The target is an SRPBCC domain-containing protein from Croceibacterium xixiisoli: MAPEREIVTSARIAAPPQRVWAVLSDGAAYPQWNPFITRFDGVLAPGRRVTMTLTPRTGQAMEISPQLVRVRPGRELRWRGELILPGVFDGEHYFILAPTDAGGTRLTHGERFSGMLPWLIGVERFRGDFEALNRALARRAENSEASPLPRSIP

The starting design is an 84-residue minibinder: QVFTEEQVKALLEILERLEDHASPEQKKIIRKALEAVRKFKEESKDASPDERKKLTEALSDRLIAMIFQLSSERNRLRDRRRRR

The two are predicted to dock like this:
């Protein structure tokens, strides 16, 4: 059995990837919509460390300071944190956006955990938090007040 | 899902190793986790299957909280070193 565990969730969002990205990339607004990541402070650029508050549905709220590893507008937001020491409890969290034929977005939202402790403590409990985030992201992107993209421009 | 005796032993060993390299504030956090694991070990000896499940869930919650507390402290110390 590999030392890694991974949570993978997916959702279809009835909004184009650019609109979903506008929600994901607006860290200051996270307290308004995001039930799991209730604070996101920092510059959204690869290599930069940001400050987040994680508020899981069970357990206590926690502050973390992960490092952004990929910021691809309309495509991918990814960060990584070594929660204790390298190789003990590490996490890499990602959002991947892909367009659908209907003009919407297919979201893949997951986290890869590695190190010795994820095997022992069972990180699957966070799946519900990821799914709640997905629903809230979809609602906000679908109800965005931003102007729609022109339908007739190739 | 419940912790096996081998998993509890591995957890104690990992936490003790972490304590040996920890700052004073981190040691405080790790010692509370060690105490929780030892209490789990003692209380689970005579626990029913339902009670063991509850004890496992409670311990997992405390260990996750400890992990995030240690991560926050480690990042603070790392940031201080890099900015000197």
């Amino acid at each position: 059995m590999a030392p890694e565990r991974e949570i993978v969730t997916s959702a279809r969002i009835a909004a184009p990837p650019q609109r979903v990205w506008a929600v994901l990339s607006d860290g200051a607004a996270y307290p308004q919509w995001n039930p799991f990541i209730t604070r996101f402070d920092g510059v959204l650029a690869p290599g930069r460390r940001v400050t987040m508050t994680l508020t899981p549905r069970t357990g206590q709220a926690m502050e973390i300071s992960p490092q952004l590893v990929r910021v691809r507008p309309g495509r991918e937001l990814r960060w990584r944190g070594e929660l204790i020491l390298p190789g003990v409890f590490d996490g890499e969290h990602y959002f991947i956006l892909a367009p659908t034929d209907a003009g919407g977005t297919r979201l893949t939202h997951g986290e890869r955990f590695s190190g010795m402790l994820p095997w022992l403590i069972g990180v699957e409990r966070f799946r519900g938090d990821f799914e709640a985030l997905n629903r809230a992201l979809a609602r906000r992107a679908e109800n965005s007040e931003a102007s729609p993209l022109p339908r007739s421009i190739p | 899902q419940v912790f096996t005796e081998e998993q509890v032993k591995a957890l104690l060993e990992i936490l003790e190793r972490l304590e040996d390299h920890a700052s004073p504030e981190q040691k405080k956090i790790i010692r509370k986790a060690l105490e929780a694991v030892r209490k789990f070990k003692e209380e689970s000896k005579d626990a029913s299957p339902d009670e063991r499940k509850k004890l496992t869930e409670a311990l997992s919650d405390r260990l996750i909280a400890m992990i995030f507390q240690l991560s926050s402290e480690r990042n603070r110390l790392r940031d201080r070193r890099r900015r000197r």

The site on the target is largely hydrophobic. Leu83, Ile84, Leu85, Val88 and Phe89 run through strand and loop, while Met116 and Leu117 lead into helical turns bearing Trp119, Leu120, Ile121, Arg125 and Phe126. A more polar stretch runs from Gln60 through Ala61 and Met62 to Glu63. All structures and binding effects described here, however plausible, are computed rather than measured.

Each candidate edits the working design, the best binder so far, and is compared with it. At first this is the starting design, which cannot be placed on the target with confidence.

The first candidate, Phe3Trp/Leu63Gly, ranks worse. It enlarges an aromatic residue in the binder's opening loop and strips a side chain from helix 3. Glycine tends to destabilize helices, but neither version has a reliable pose, so contacts cannot explain the result.

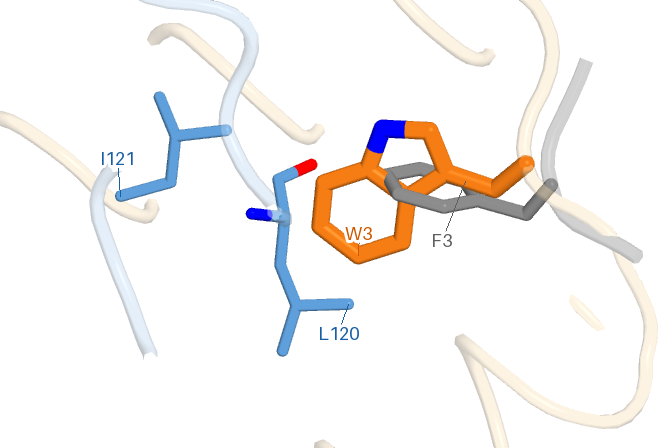
Phe3Trp is shown with target Leu120 and Ile121, the old side chain in gray, the new one in orange and the target residues in blue. Throughout, dashed lines are the polar contacts of just the one model drawn; the discussion ignores those that don't recur across predictions.

Ile67Leu/Arg78Lys/Asp79Arg scores about level with the working design and is set aside. Two conservative swaps and a charge reversal, all on helix 3, leave the binder's placement uncertain.

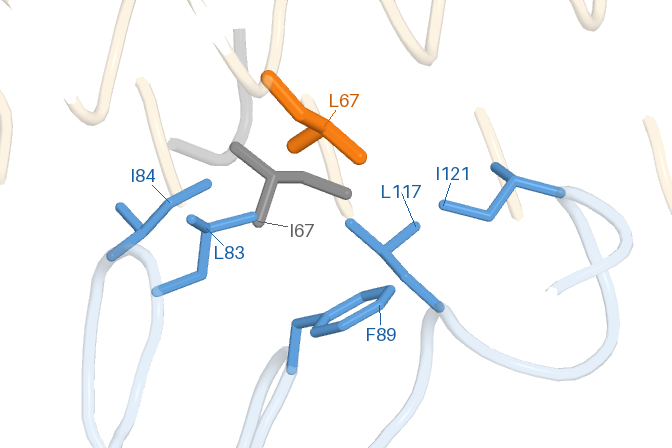
Ile67Leu is shown with target Leu83, Ile84, Phe89, Leu117 and Ile121.

Ile67Leu/Arg74Ile also makes little difference to the prediction. Helix 3 trades a positive charge for a branched hydrocarbon, but no dependable pose emerges, and the edits are not kept.

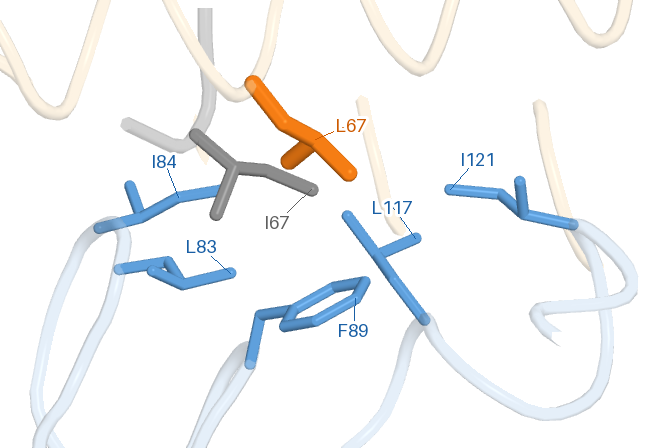
This view places Ile67Leu among target Leu83, Ile84, Phe89, Leu117 and Ile121.

With Ile64Asp/Arg74Val/Asn75Phe, the ranking is again about the same. The edits put an acid into helix 3 and make its later turns more hydrophobic. There are no trustworthy contacts to interpret, and the starting design stays.

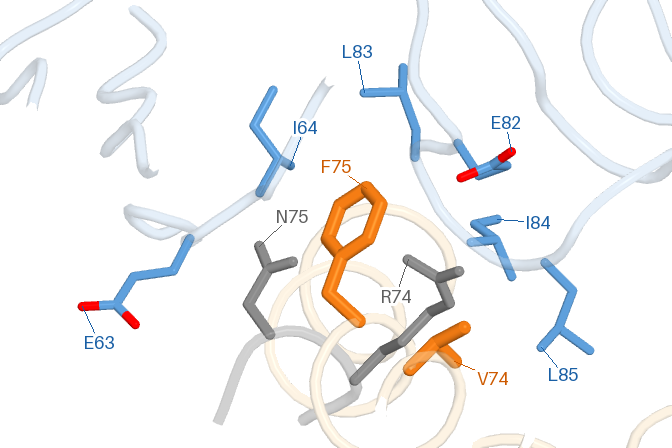
Asn75Phe and Arg74Val appear with target Glu63, Glu82 and Ile84, the old binder overlaid on the new pose.

Ile64Val/Ile67Leu/Arg74Ala comes out neither ahead nor behind and is dropped. Trimming and reshaping these helix 3 side chains leaves the pose unresolved, so the tie says little about how each would behave in a formed interface.

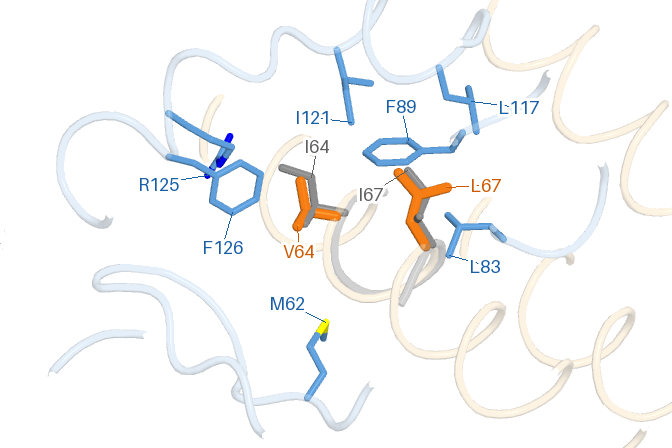
Ile67Leu and Ile64Val are drawn with target Leu83, Phe89, Ile121, Arg125 and Phe126.

Leu18Ile/Ser71Gln/Ser72Asn ranks far better and becomes the working design. The binder now has a confident pose, with Ile18 on helix 1 resting against target Val88. On helix 3, Gln71 lies against target Met62 and Leu83 and hydrogen-bonds to the backbone of Ile84, while Asn72 bonds to the backbone of target Ala61. Amides reach farther than serine and can both donate and accept hydrogen bonds, which may fix the helix in place, although no edit is tested alone.

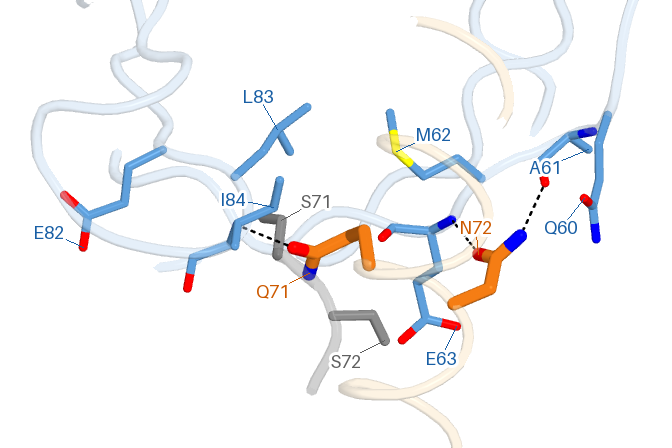
Ser71Gln and Ser72Asn are shown with target Ala61, Met62, Leu83 and Ile84.

Ile64Thr/Phe68Tyr/Asn72Gln scores below this new design. Thr64 gains a hydrogen bond to target Arg125 but gives up isoleucine's packing against Ile121 and Phe126. Tyr68 keeps target Met62 and meets Gly59, losing Pro56, Gln60 and Phe126, and Gln72 loses the bond to target Ala61. The salt bridge from binder Asp61 to target Arg125 also disappears. The added polarity, even with a new backbone bond from binder Gln71, apparently does not repay these losses.

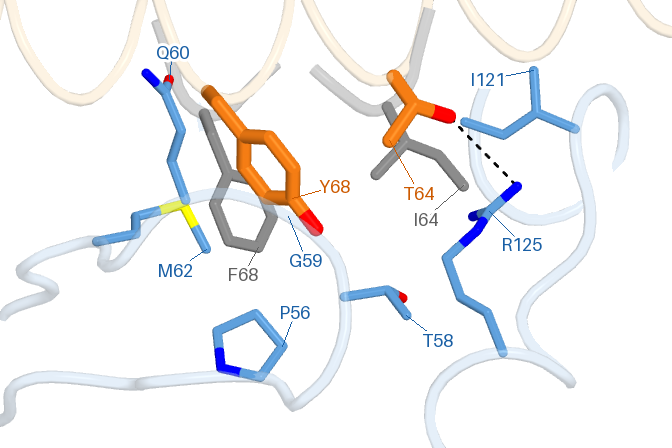
Phe68Tyr and Ile64Thr appear with target Pro56, Gly59, Met62, Ile121 and Arg125.

Glu57Lys/Gln69Asp is predicted to be helpful, and both edits carry forward. On helix 3, Gln69 only grazes target Gln60, whereas Asp69 hydrogen-bonds to it, a carboxylate being a good acceptor. Binder position 57 has no lasting contact before or after. On helix 1, Ala10 gains target Leu120 as Ile14 loses target Leu117. The new bond is a plausible cause, but the charge reversal at 57 may contribute.

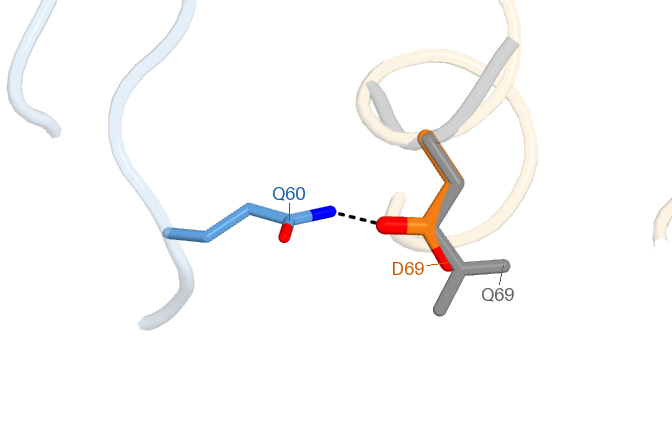
Gln69Asp is shown beside target Gln60.

Arg17Met/Ser60Gln/Ile64Val comes out ahead in the prediction and is adopted. Where Arg17 has no steady partner, Met17 lays a flexible nonpolar chain against target Met116. Gln60 spans a gap that serine hardly crosses, packing against target Ile121 and bonding to the backbone of Leu120. Val64 retains target Ile121 and Arg125 but loses Phe126. Binder Phe3 and Ile14 also pick up target Leu120 and Leu117, respectively, so broader coverage of this patch probably outweighs the loss.

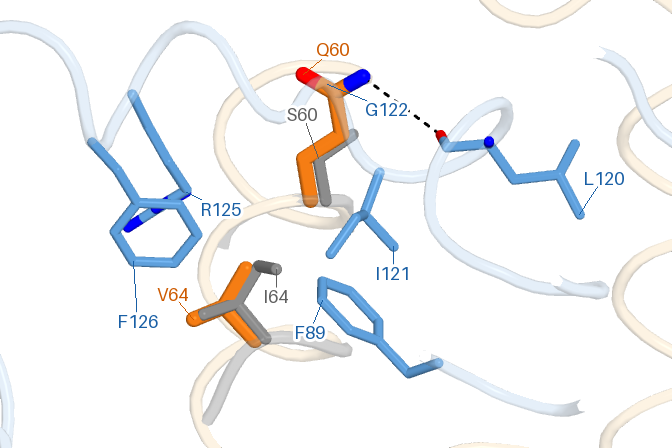
Ile64Val and Ser60Gln are drawn with target Leu120, Ile121, Arg125 and Phe126.

Phe3Asp/Leu63Val ranks far worse. The ring of Phe3 covers target Leu120, while the short, charged Asp3 finds no stable contact. Val63 still touches target Ile121, as leucine does. Lost hydrophobic cover is the visible explanation, though valine could also weaken helix 3 or the binder's core.

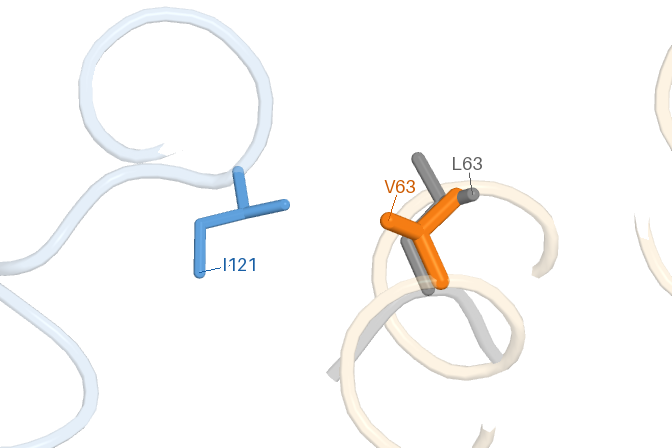
Leu63Val is shown beside target Ile121.

Leu11His/Ile67Leu scores far below the working design. His11 stays against target Leu120 and even adds a hydrogen bond to its backbone, but helix 1 contacts shift, with binder Phe3 and Gln7 losing that leucine. Leu67 keeps target Leu83, Ile84 and Phe89 while losing Leu117 and Ile121. Burying a polar ring may be costly, and so may moving a side chain's branch point in a close-fitting patch.

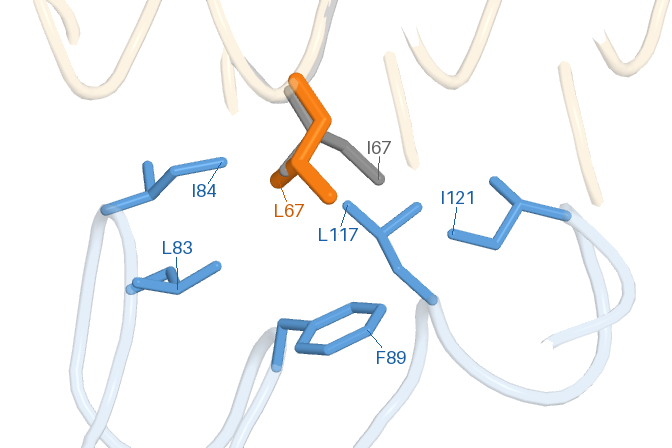
Ile67Leu appears with target Leu83, Ile84, Phe89, Leu117 and Ile121.

Gln71Trp/Arg78Lys is predicted to be very harmful, and the binder can no longer be placed reliably. Gln71 combines packing with a bond to the backbone of target Ile84, and Arg78 forms a salt bridge with target Glu63. Since lysine preserves the charge, the bulky tryptophan is the likelier culprit, but the pair cannot be separated here.

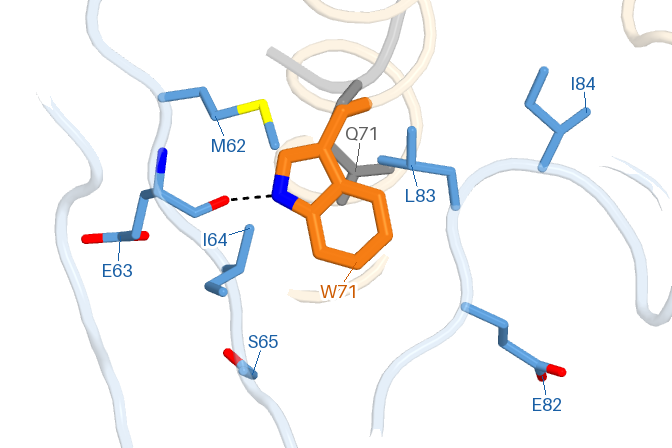
Gln71Trp is shown with target Met62, Glu63, Leu83 and Ile84.

Ala10Tyr/Arg74Ile scores far above the working design and replaces it. Ala10 touches only target Trp119, whereas Tyr10 spreads across Trp119 and Leu120 and hydrogen-bonds to the backbone of Met116. Tyrosine seems well suited to a greasy surface with a backbone group within reach. Ile74 packs against target Ile84, as arginine does, but without the charge, and binder Ile18 now joins that contact. Arg74Ile was part of an earlier tie, but that design lacked a settled pose, so either edit may matter here.

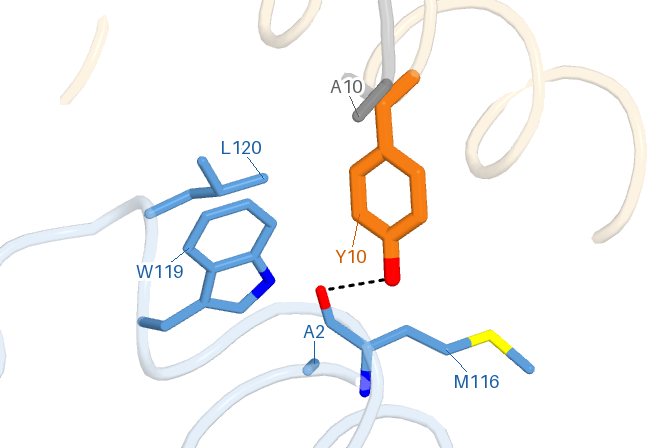
Ala10Tyr is drawn with target Ala2, Met116, Trp119 and Leu120.

Phe3Met/Asp61Trp comes out behind. Met3 only brushes target Leu120, where phenylalanine packs against it. Trp61 leans on target Thr58 and Arg125 but cannot form aspartate's salt bridge to the arginine. Binder Tyr10 also loses its backbone bond, and Ile67 loses target Ile84. Extra bulk at 61 seems insufficient to make up for these changes.

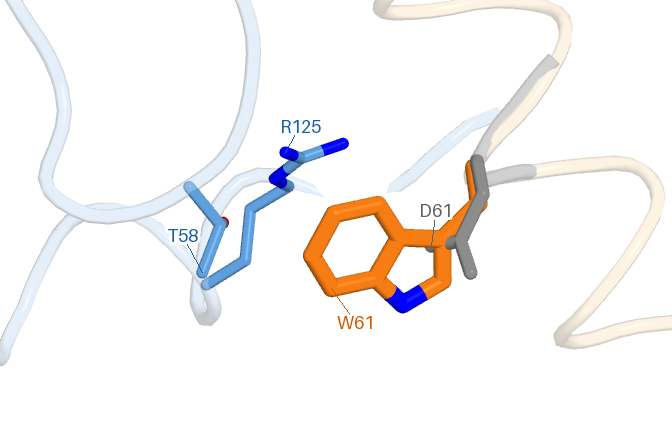
Asp61Trp appears with target Thr58 and Arg125.

The next candidate, Asp69His/Asn72Lys, ranks worse. Asp69 by now makes only marginal contact with target Gln60, so His69 has little to lose in having no partner. Asn72, however, packs against target Met62 and bonds to the backbone of Ala61 and Glu63, while Lys72 merely skims Gln60. As with glutamine earlier, a longer side chain at 72 appears to miss the geometry that asparagine fits.

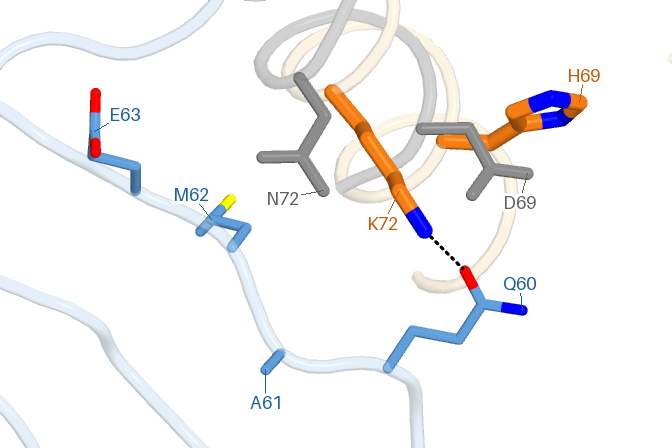
Asn72Lys and Asp69His are shown with target Gln60, Ala61, Met62 and Glu63.

Ile74Gln/Asn75Asp/Asp79Tyr falls far behind in the prediction. Gln74 exchanges packing against target Ile84 for a bond to its backbone. Asp75 loses asparagine's bond to the backbone of target Glu63 and brings a negative charge close to that acid. Tyr79 removes a similar repulsion but gains no contact, and binder Tyr10 loses its backbone bond. The mismatch at 75 and the lost packing at 74 are both reasonable suspects.

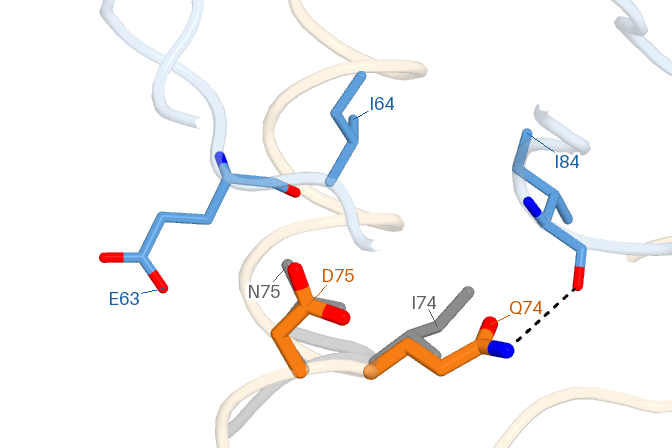
Asn75Asp and Ile74Gln are drawn with target Glu63, Ile64 and Ile84.

Phe68Ile/Ile74Ala is predicted to be harmful. Ile68 holds on to target Gln60 and Met62 but lacks the ring's reach to Pro56 and Phe126. Ala74 falls short of target Ile84, which binder Ile18 also loses. Both edits shrink a hydrophobic side chain, probably leaving less of the target buried.

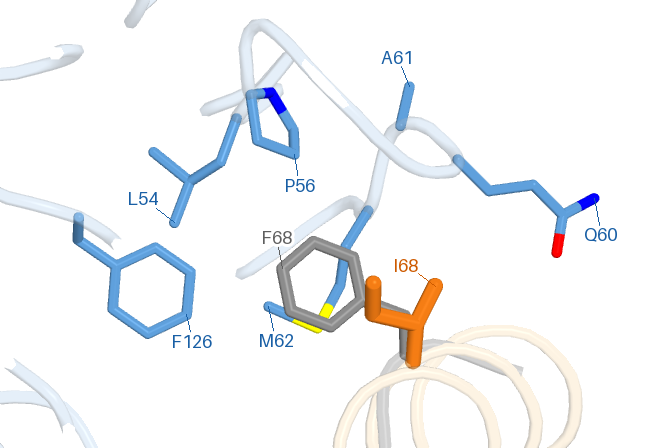
Phe68Ile appears with target Pro56, Gln60, Met62 and Phe126.

Gln7His/Ile14Val ranks better and is kept. Both helix 1 positions retain their partners: His7 lies against target Trp119 and Leu120, and Val14 against target Met116 and Leu117. Elsewhere, binder Leu63 loses target Ile121. Histidine's flat ring may sit well beside tryptophan, but the contacts do not explain the gain.

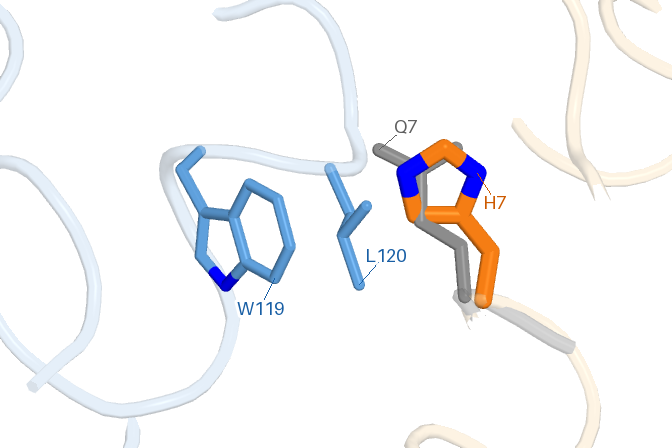
Gln7His is shown with target Trp119 and Leu120.

Val14Ala/Ile18Leu/Gln71Ile scores far below the working design. Ala14 no longer reaches target Leu117, and Leu18 shifts from target Ile84 to Leu85 while keeping Val88. Ile71 retains target Met62 but loses Leu83 and has no amide to bond to the backbone of Ile84. Binder His7, His21 and Phe68 lose packing too. Together with the tryptophan result, this suggests that glutamine matters at 71, though other edits accompany both replacements.

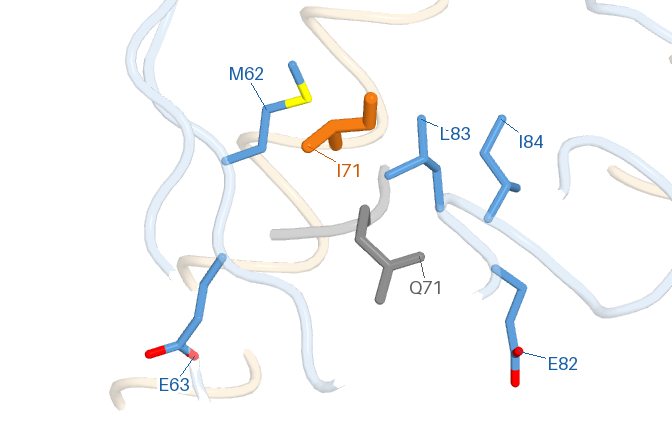
Gln71Ile is drawn with target Met62, Glu63, Leu83 and Ile84.

The best design overall is therefore the one produced by Gln7His/Ile14Val, which also carries Leu18Ile/Ser71Gln/Ser72Asn, Glu57Lys/Gln69Asp, Arg17Met/Ser60Gln/Ile64Val and Ala10Tyr/Arg74Ile. It ranks far better than the start and has a confidently predicted interface.

Its sequence is: QVFTEEHVKYLLEVLEMIEDHASPEQKKIIRKALEAVRKFKEESKDASPDERKKLTKALQDRLVAMIFDLQNEINRLRDRRRRR

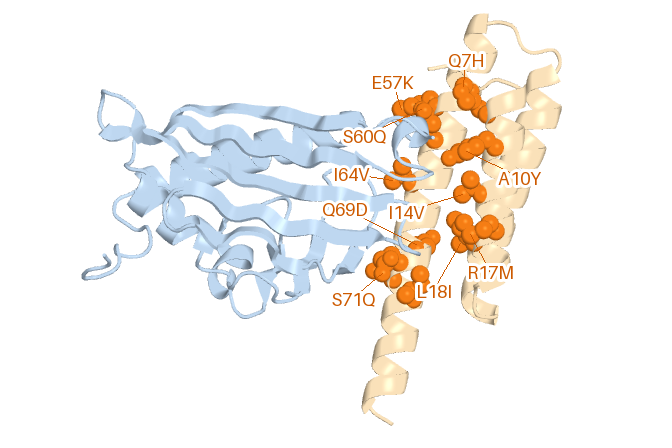
The whole final complex shows the target in pale blue and the binder in pale orange, with side chains that differ from the start as orange spheres.

Against this target, the predictions favor broad hydrophobic cover from helices 1 and 3. Rings at binder positions 3, 7 and 10, with leucine at 11, cover the target's Trp119 and Leu120 patch. Medium-sized nonpolar residues at 14 and 17 meet the target's Met116 and Leu117 loop, and isoleucines at 18, 67 and 74 surround target Ile84. Binder position 64 suits a branched hydrocarbon, and 68 a phenylalanine reaching from target Pro56 to Phe126.

They also favor hydrogen bonds to the target's backbone from binder Tyr10, Gln60, Gln71, Asn72 and Asn75, along with salt bridges from Asp61 to target Arg125 and from Arg78 to target Glu63. Because edits come in groups, individual preferences remain inferences. The predictions argue against an acid at binder position 3 or 75, longer side chains at 72, hydrophobic replacements at 71, alanine at 14 or 74, and trading established nonpolar packing for a new hydrogen bond.